The target is a winged helix-turn-helix domain-containing protein from Baekduia.

Target sequence: MKDLLNSHRRDTRMGEHEDVWSGPGSMLDPDFLSALGHPARLQALVLFEQRPASARELAALVDLSPSATLYHVRKLRDAGLIEQVDSRQRRAFVERVWRTSTTGWADVERMLTDVAARTP

Starting antibody Fv, numbered sequentially along each chain: VH: EVQLVESGGGLVQPGGSLRLSCAASGFLVLLKNIHWVRQAPGKGLEWVASILPILGLISYADSVKGRFTISADTSKNTAYLQMNSLRAEDTAVYYCAREDRSRYERPPIKVLAYWGQGTLVTVSS VL: DIQMTQSPSSLSASVGDRVTITCRASQSISNYLAWYQQKPGKAPKLLIYSASSLQSGVPSRFSGSRSGTDFTLTISSLQPEDFATYYCQQSYSSRTTFGQGTKVEIK

In silico complex, binder last:
């Protein structure tokens, strides 16, 4: 009988549905689990998976202050779930552009899909 | 296995209303861009609407804006298309499709990789 | 909206022929173009994404190419099962659009 920690998916990855992925952002890593502890972080992962975007662009879509948004982006970065792919010069500062990690997101999506399939 | 199943099609008079459902399995509707695409008899494909529920992002084709409403019930893992003020030109097979993204291209490429079987809507007196 | 113009509207060809279908975008769409095959009574099936990338499970006789705003789907050796209508789709805009379709008939 499969449990939540032994999730399997055949979405876009071949052969990985039998194994627990153990790299950066692993579901068993305390930093990975902490990174999923706020709804805005899941929204960030989806936005940055849709397209490269900045924390400012995320803040425009979620009802959070710029500082709260930056906090969540940093938590995702530290968990290895997002990575910087570009930067933009703004007047007084450099704006970082983020993308969601392919492998980290695949594990999160698989886990969430498996949990939902089991829940009545 | 990813599946999409449309339902709710049928015969309706002009000016009437109908609600289509797109029941999804194998993935979370909350996390994916879900599209409605229609095809009038003997005609080509026409994009109608899309929703990305977790971000609250919704788009409509000009031909249906103001008359159709796309929505999702994430607890039922289902997307909906509410069609009001129906016209004869709305007669079509309506497909729902899931947007998928290639993660190897820069920037990522959007495609409709998963489609349902379609449901027929006929608007006729 | 971005207009996608396909040509020809229909064509007839023999098994083994090389077939080309062209799609032109009304503006630059980079490589954000996909090709779909649709058989009667069935949903469309993705063939090509990113203008030239072959979807998994699609026979290698299908290929796509880009030159500016002109995109081409090629079937190198037409097979009887390739009888279908083919559509291009731009995904550059969130308001995605399709070409009008090209019907391929087998003689």
């Amino acid at each position: 009988m499969k449990d939540l920690l032994n999730s399997h998916r055949r979405d876009t990855r071949m052969g990985e549905h039998e194994d627990v992925w153990s790299g950066p952002g692993s579901m068993l890593d305390p930093d990975f689990l902490s990174a999923l502890g706020h709804p805005a972080r899941l929204q960030a992962l989806v936005l940055f998976e849709q397209r490269p975007a900045s924390a400012r662009e995320l803040a425009a879509l979620v009802d959070l202050s710029p500082s709260a948004t930056l906090y969540h982006v940093r938590k995702l970065r530290d968990a290895g779930l997002i990575e910087q792919v570009d930067s933009r010069q703004r007047r007084a500062f450099v704006e970082r552009v983020w993308r969601t990690s392919t492998t980290g997101w695949a594990d999160v999506e698989r886990m969430l899909t498996d949990v939902a399939a089991r829940t009545p | 296995e990813v599946q999409l199943v449309e339902s709710g099609g049928g015969l309706v008079q002009p000016g009437g209303s109908l609600r289509l459902s797109c029941a999804a399995s194998g993935f979370l509707v909350l996390l994916k861009n879900i599209h409605w695409v229609r095809q009038a008899p003997g005609k080509g494909l026409e994009w109608v609407a899309s929703i990305l529920p977790i971000l609250g992002l919704i788009s409509y084709a000009d031909s249906v804006k103001g008359r159709f409403t796309i929505s999702a019930d994430t607890s039922k893992n289902t997307a909906y298309l509410q069609m009001n003020s129906l016209r004869a030109e709305d007669t079509a097979v309506y497909y729902c499709a899931r947007e998928d993204r290639s993660r190897y291209e820069r920037p990522p490429i959007k495609v409709l990789a998963y489609w349902g079987q379609g449901t027929l809507v006929t608007v006729s007196s | 909206d971005i207009q996608m113009t396909q040509s020809p509207s229909s064509l007839s060809a023999s098994v083994g022929d090389r077939v080309t279908i062209t799609c032109r975008a009304s503006q630059s769409i980079s490589n954000y173009l996909a090709w779909y095959q649709q058989k009667p009574g069935k949903a469309p099936k993705l063939l090509i994404y990113s203008a030239s990338s072959l979807q998994s499970g699609v026979p290698s006789r299908f290929s796509g190419s880009r030159s500016g705003t002109d995109f081409t789907l090629t079937i190198s050796s037409l097979q009887p099962e390739d009888f279908a209508t083919y559509y291009c789709q731009q995904s550059y805009s969130s308001r995605t659009t399709f070409g009008q379709g090209t019907k391929v008939e087998i003689k």

Every structure here is computed, and so is every verdict on whether a change strengthens, weakens or preserves binding; nothing is measured.

Would heavy P53T bind better or worse than the starting design? Far worse, the prediction says, with no reliable pose. The proline, in CDR-H2, has no steady contact with the target, so contacts do not explain the loss. The starting antibody remains the working design.

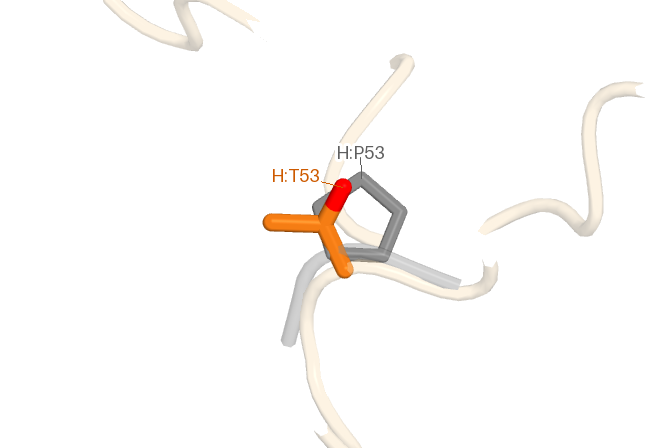
Heavy P53T laid onto the earlier pose, with no target residue near enough to draw; close-ups show old side chains in gray, new ones in orange and target residues in blue. The close-ups each come from a single predicted structure, whose polar contacts are dashed; the text counts only contacts that most of the models share.

Is heavy L55S/R101T/R103L a gain or a loss? Seemingly a large loss, as the modelled complex becomes uncertain. Heavy L55 rests against target Q43, V46 and L47, heavy R101 against target Q50, and heavy R103 touches target T102 while forming a salt bridge with E49. Nonpolar bulk and a charge pair go together, so no single change can be blamed.

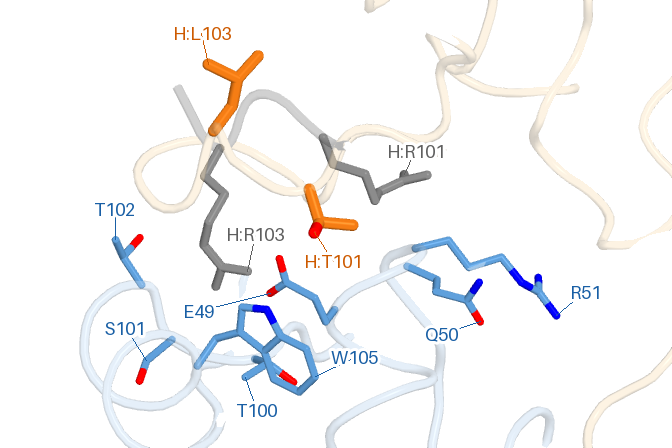
Heavy R103L and R101T near target E49, Q50 and T102.

Does heavy L52G/D100N/R106K undermine the working design? Yes, severely: no convincing pose is predicted. Heavy D100 has no steady contact, and lysine retains the positive charge that heavy R106 holds near target R99. Glycine removes the side chain covering target V46 and Q50, making it a plausible but unproven cause.

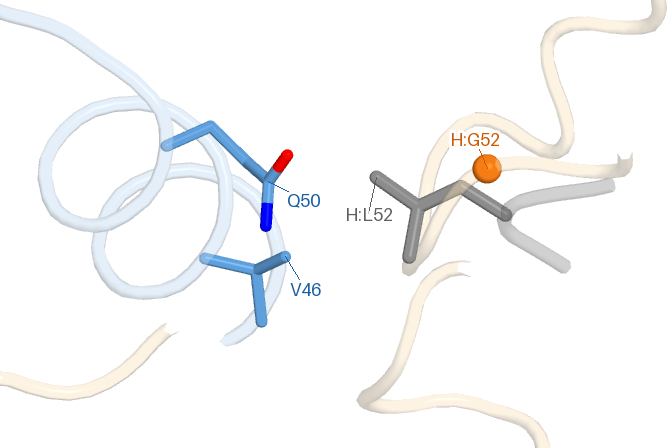
Heavy L52G laid onto the earlier pose beside target V46 and Q50.

Would heavy L31G/L55A/R106H fare better or worse? Much worse by prediction, with no dependable placement. Heavy L31 lies on target L42 and W105, and heavy L55 on target Q43, V46 and L47. Shrinking both probably sacrifices more hydrophobic contact than reducing the charge near target R99 could repay.

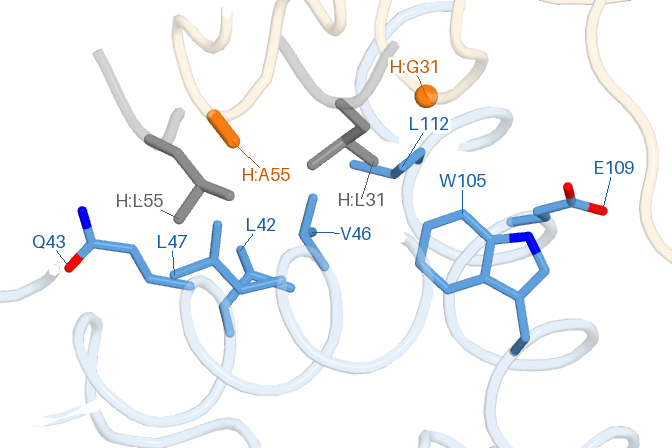
Heavy L55A and L31G near target L42, Q43, V46, L47 and W105.

What would you call heavy L28F, a gain or a loss? A large predicted loss, leaving the pose in doubt. This CDR-H1 leucine fits against target L112, T113 and A116. Phenylalanine is also hydrophobic, but its broad, rigid ring may not suit that helical surface.

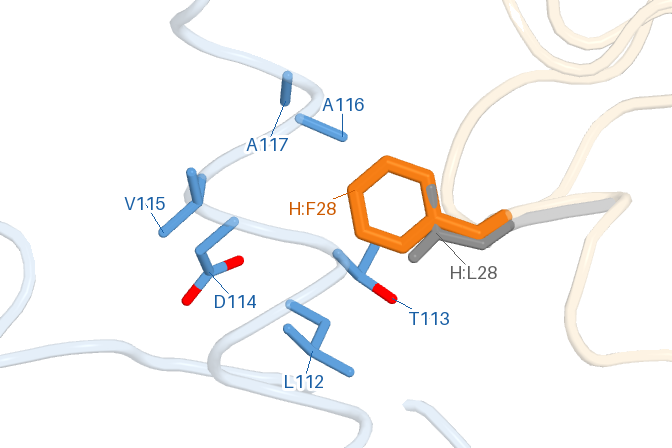
Heavy L28F laid onto the earlier pose near target L112, T113 and A116.

Does heavy R103Q undermine what already works? No, it keeps pace in the prediction. In CDR-H3, arginine's salt bridge to target E49 and contact with T102 give way to glutamine's hydrogen bonds with the backbone of target F48 and E49, plus contacts with R51, P52 and R99. Heavy N33 gains a hydrogen bond to target Q50, and heavy Y104 settles against target R99 and T102. The salt bridge appears replaceable, but the change is not kept.

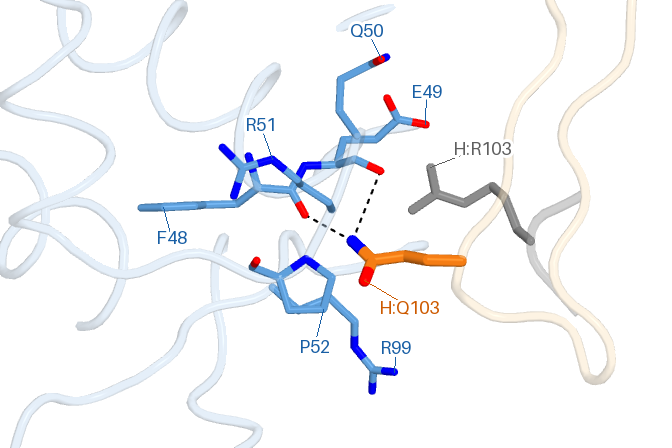
Heavy R103Q near target F48, E49, R51, P52 and R99, with the old binder laid onto the new pose.

Would heavy K32R bind better or worse? Better, as computed. Both side chains form a salt bridge from CDR-H1 to target E109, though the pose shifts. Arginine's flat, branched tip offers more ways to hydrogen-bond with a carboxylate, which may explain the gain. This becomes the working design.

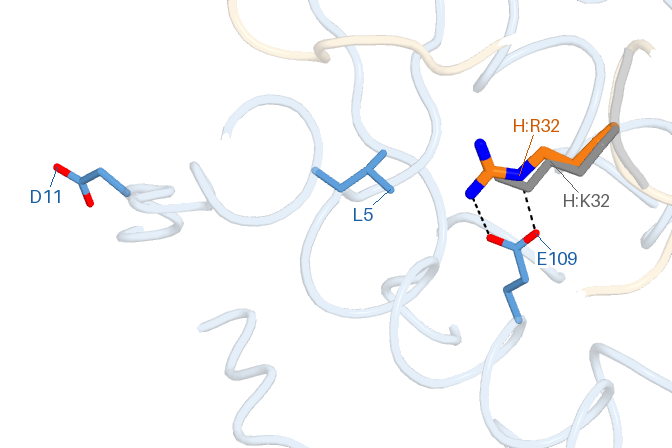
Heavy K32R near target L5, D11 and E109.

Is heavy L31D/E99F together with light Y49L a gain or a loss? Seemingly a large loss, with no trustworthy pose predicted. Heavy E99 only grazes target Q50, and light Y49, in the framework, only brushes target L4. Aspartate puts a charge where heavy L31 meets hydrophobic target L42 and W105, a likely mismatch, although that change is not tested alone.

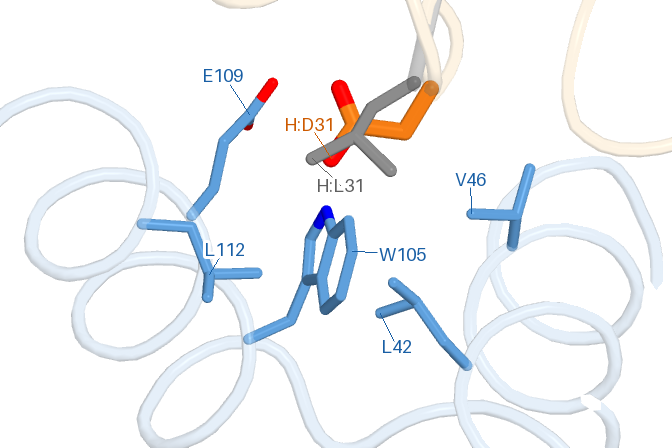
Heavy L31D laid onto the earlier pose near target L42, W105 and E109.

Does heavy L55I undermine the working design? Yes, the prediction falls sharply and the pose is unresolved. Isoleucine matches leucine in size but branches closer to the backbone. The patch formed by target Q43, V46 and L47 therefore seems to need leucine's shape, consistent with the poor designs containing serine or alanine here.

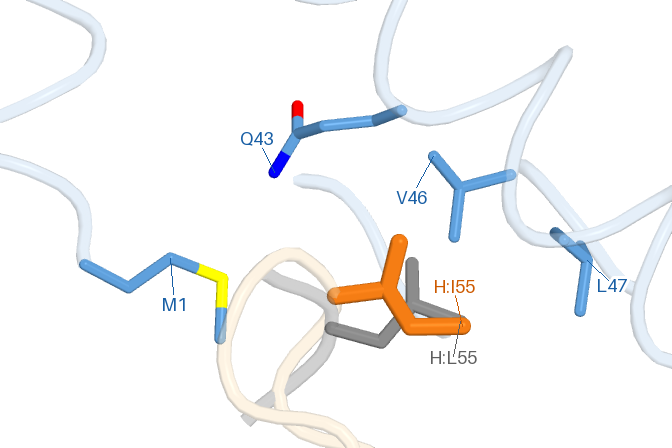
Heavy L55I near target Q43, V46 and L47.

Would heavy R106K by itself do better or worse? Neither; predicted binding is about the same. Lysine still holds a positive charge near target R99, so any repulsion presumably persists. The pose shifts, and heavy R101 loses a hydrogen bond to the backbone of target E49. The working design stays as it is.

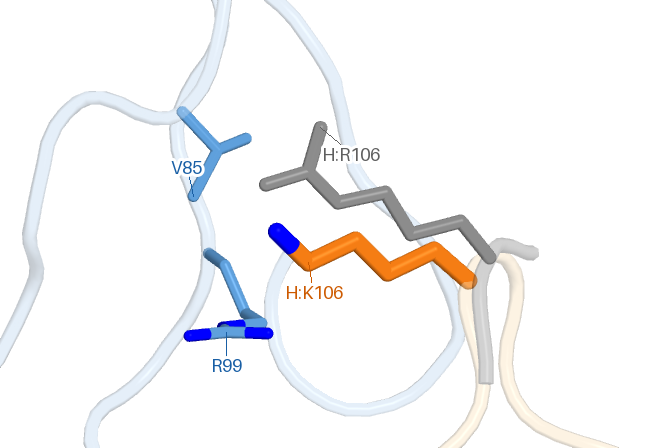
Heavy R106K near target V85 and R99.

In your view, is heavy R101L a gain or a loss? A predicted gain. In the working design, this CDR-H3 arginine lies against target E49 and Q50, with both a salt bridge and a backbone hydrogen bond to E49. Leucine gives up those bonds but touches both residues in a shifted pose. Perhaps covering their carbon-rich stems matters more than pairing charges. The change is carried forward.

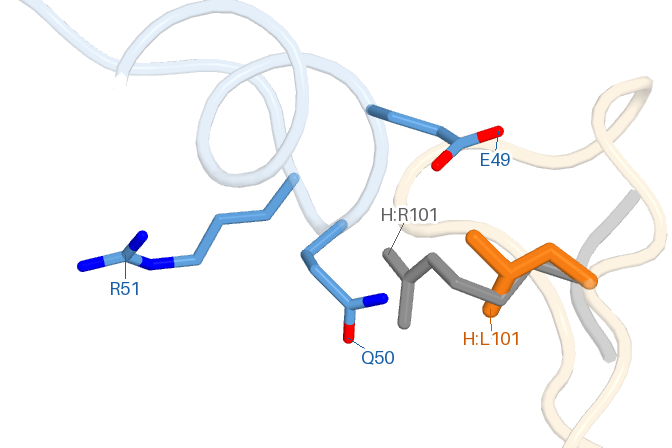
Heavy R101L near target E49, Q50 and R51.

Does heavy L52W undermine that design? Yes, modelled binding is far worse. Tryptophan touches target V46 and Q50 just as leucine does, but the pose moves and heavy L55 additionally reaches target L61. The contacts show no obvious penalty; the large ring may push the loop out of its better fit.

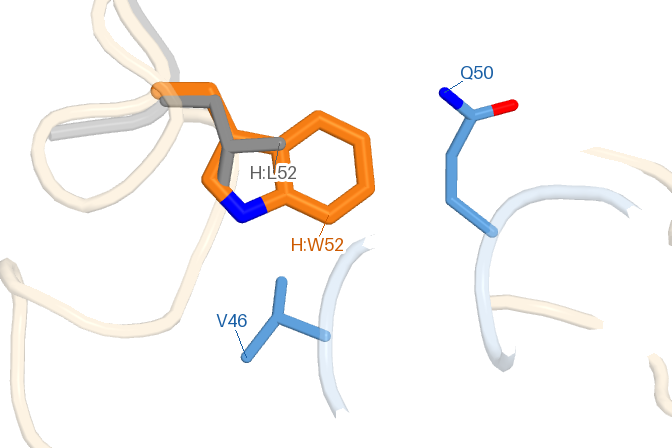
Heavy L52W beside target V46 and Q50.

Would heavy R106G bind better or worse? Neither, according to the prediction. The pose shifts and the like-charge encounter with target R99 disappears, but glycine scarcely touches that residue. Removing the charge without supplying contact appears insufficient, and the change is set aside.

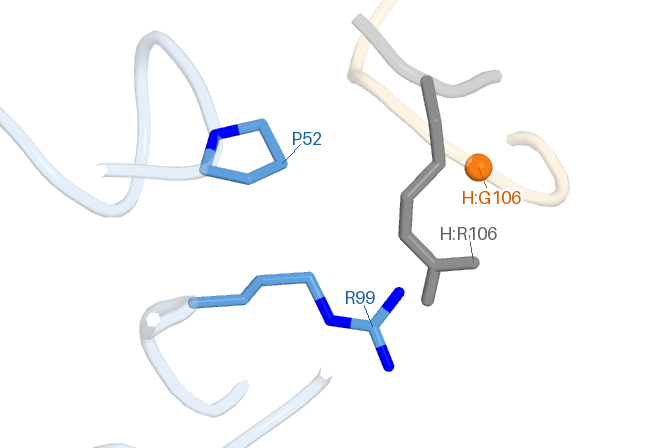
Heavy R106G near target P52 and R99.

Is heavy F27H a gain or a loss? A large computed loss. The phenylalanine only skims target T113, and histidine makes no steady contact. As the pose shifts, heavy L28 trades target T113 for E109, heavy R103 leaves target T102, and heavy R32 gains a salt bridge to target E49. Phenylalanine may serve mainly to support CDR-H1 and position its neighbours.

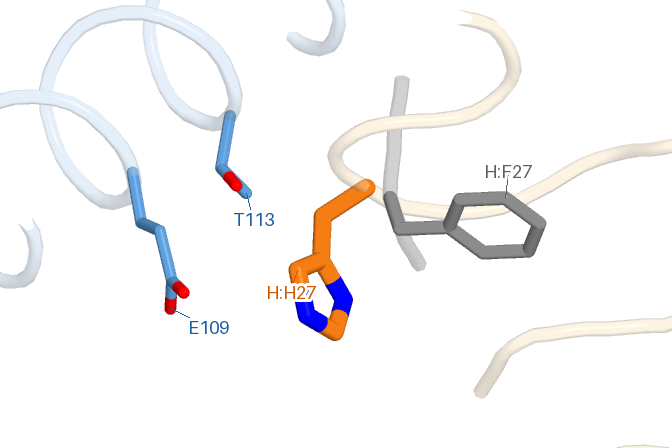
Heavy F27H near target E109 and T113.

Does heavy P53T/R103N/R106L undermine the working design? No, it is predicted to build on it, and all three changes are kept. In the shifted pose, heavy N103 retains contact with target T102 but loses the salt bridge to E49. Heavy L106 replaces a like-charge encounter with packing against target P52, V85 and R99, something neither lysine nor glycine supplies. That is an appealing explanation, though no design isolates it. Heavy T53, like the proline, has no steady contact, and nothing in the contacts explains why it is tolerated here after faring so poorly alone.

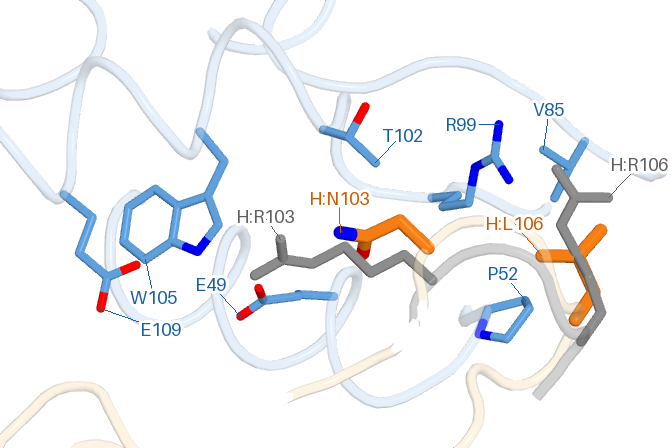
Heavy R103N and R106L near target E49, P52, V85, R99 and T102.

Would light S94D bind better or worse? Neither; the computed result is about the same. This CDR-L3 position makes no steady target contact as serine or aspartate, so the added charge has no evident partner. Serine stays.

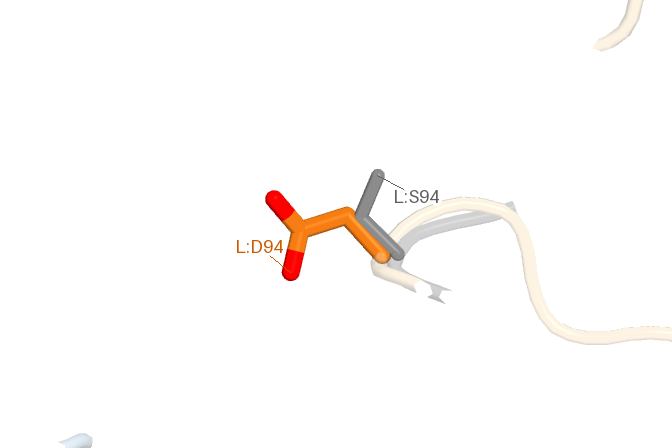
Light S94D, with no target residue near enough to draw.

The best design overall carries heavy K32R/P53T/R101L/R103N/R106L. It is predicted to bind far better than the start, with a confidently modelled interface.

Final sequence: VH: EVQLVESGGGLVQPGGSLRLSCAASGFLVLLRNIHWVRQAPGKGLEWVASILTILGLISYADSVKGRFTISADTSKNTAYLQMNSLRAEDTAVYYCAREDLSNYELPPIKVLAYWGQGTLVTVSS VL: DIQMTQSPSSLSASVGDRVTITCRASQSISNYLAWYQQKPGKAPKLLIYSASSLQSGVPSRFSGSRSGTDFTLTISSLQPEDFATYYCQQSYSSRTTFGQGTKVEIK

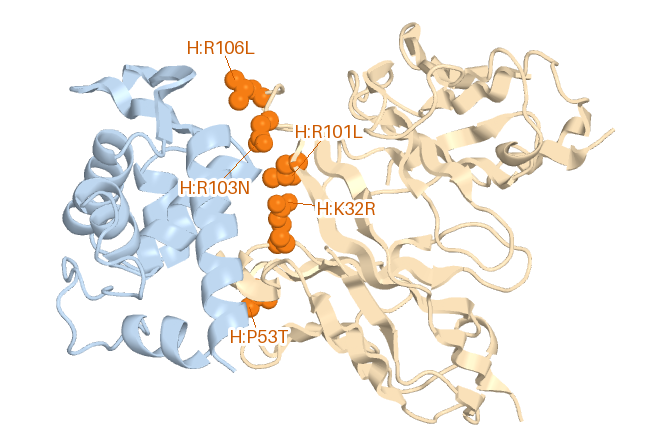
The whole final complex, with the target in pale blue, the binder in pale orange and side chains that differ from the start as orange spheres.

What, then, does this target want? The predictions favor closely fitted aliphatic side chains on the heavy loops. In CDR-H1, heavy L28 meets target L112 and T113, heavy L30 meets target L5, and heavy L31 meets target W105. Beside them, arginine is preferred to lysine at heavy 32, opposite target E109. In CDR-H2, heavy L52, I54 and L55 cover the target surface from L42 to Q50, with the backbone of heavy I54 hydrogen-bonding to target Q43.

In CDR-H3, the predictions favor leucine at heavy 101 against target E49 and Q50 and, as part of a combination, a neutral polar residue at heavy 103 and leucine at heavy 106. Heavy P107 and P108 add contacts with target R51 and Q50. They disfavor aromatic rings at heavy 28 or 52, isoleucine at heavy 55 and histidine at heavy 27 and, less certainly, shrinking the contact leucines or putting a charge at heavy 31.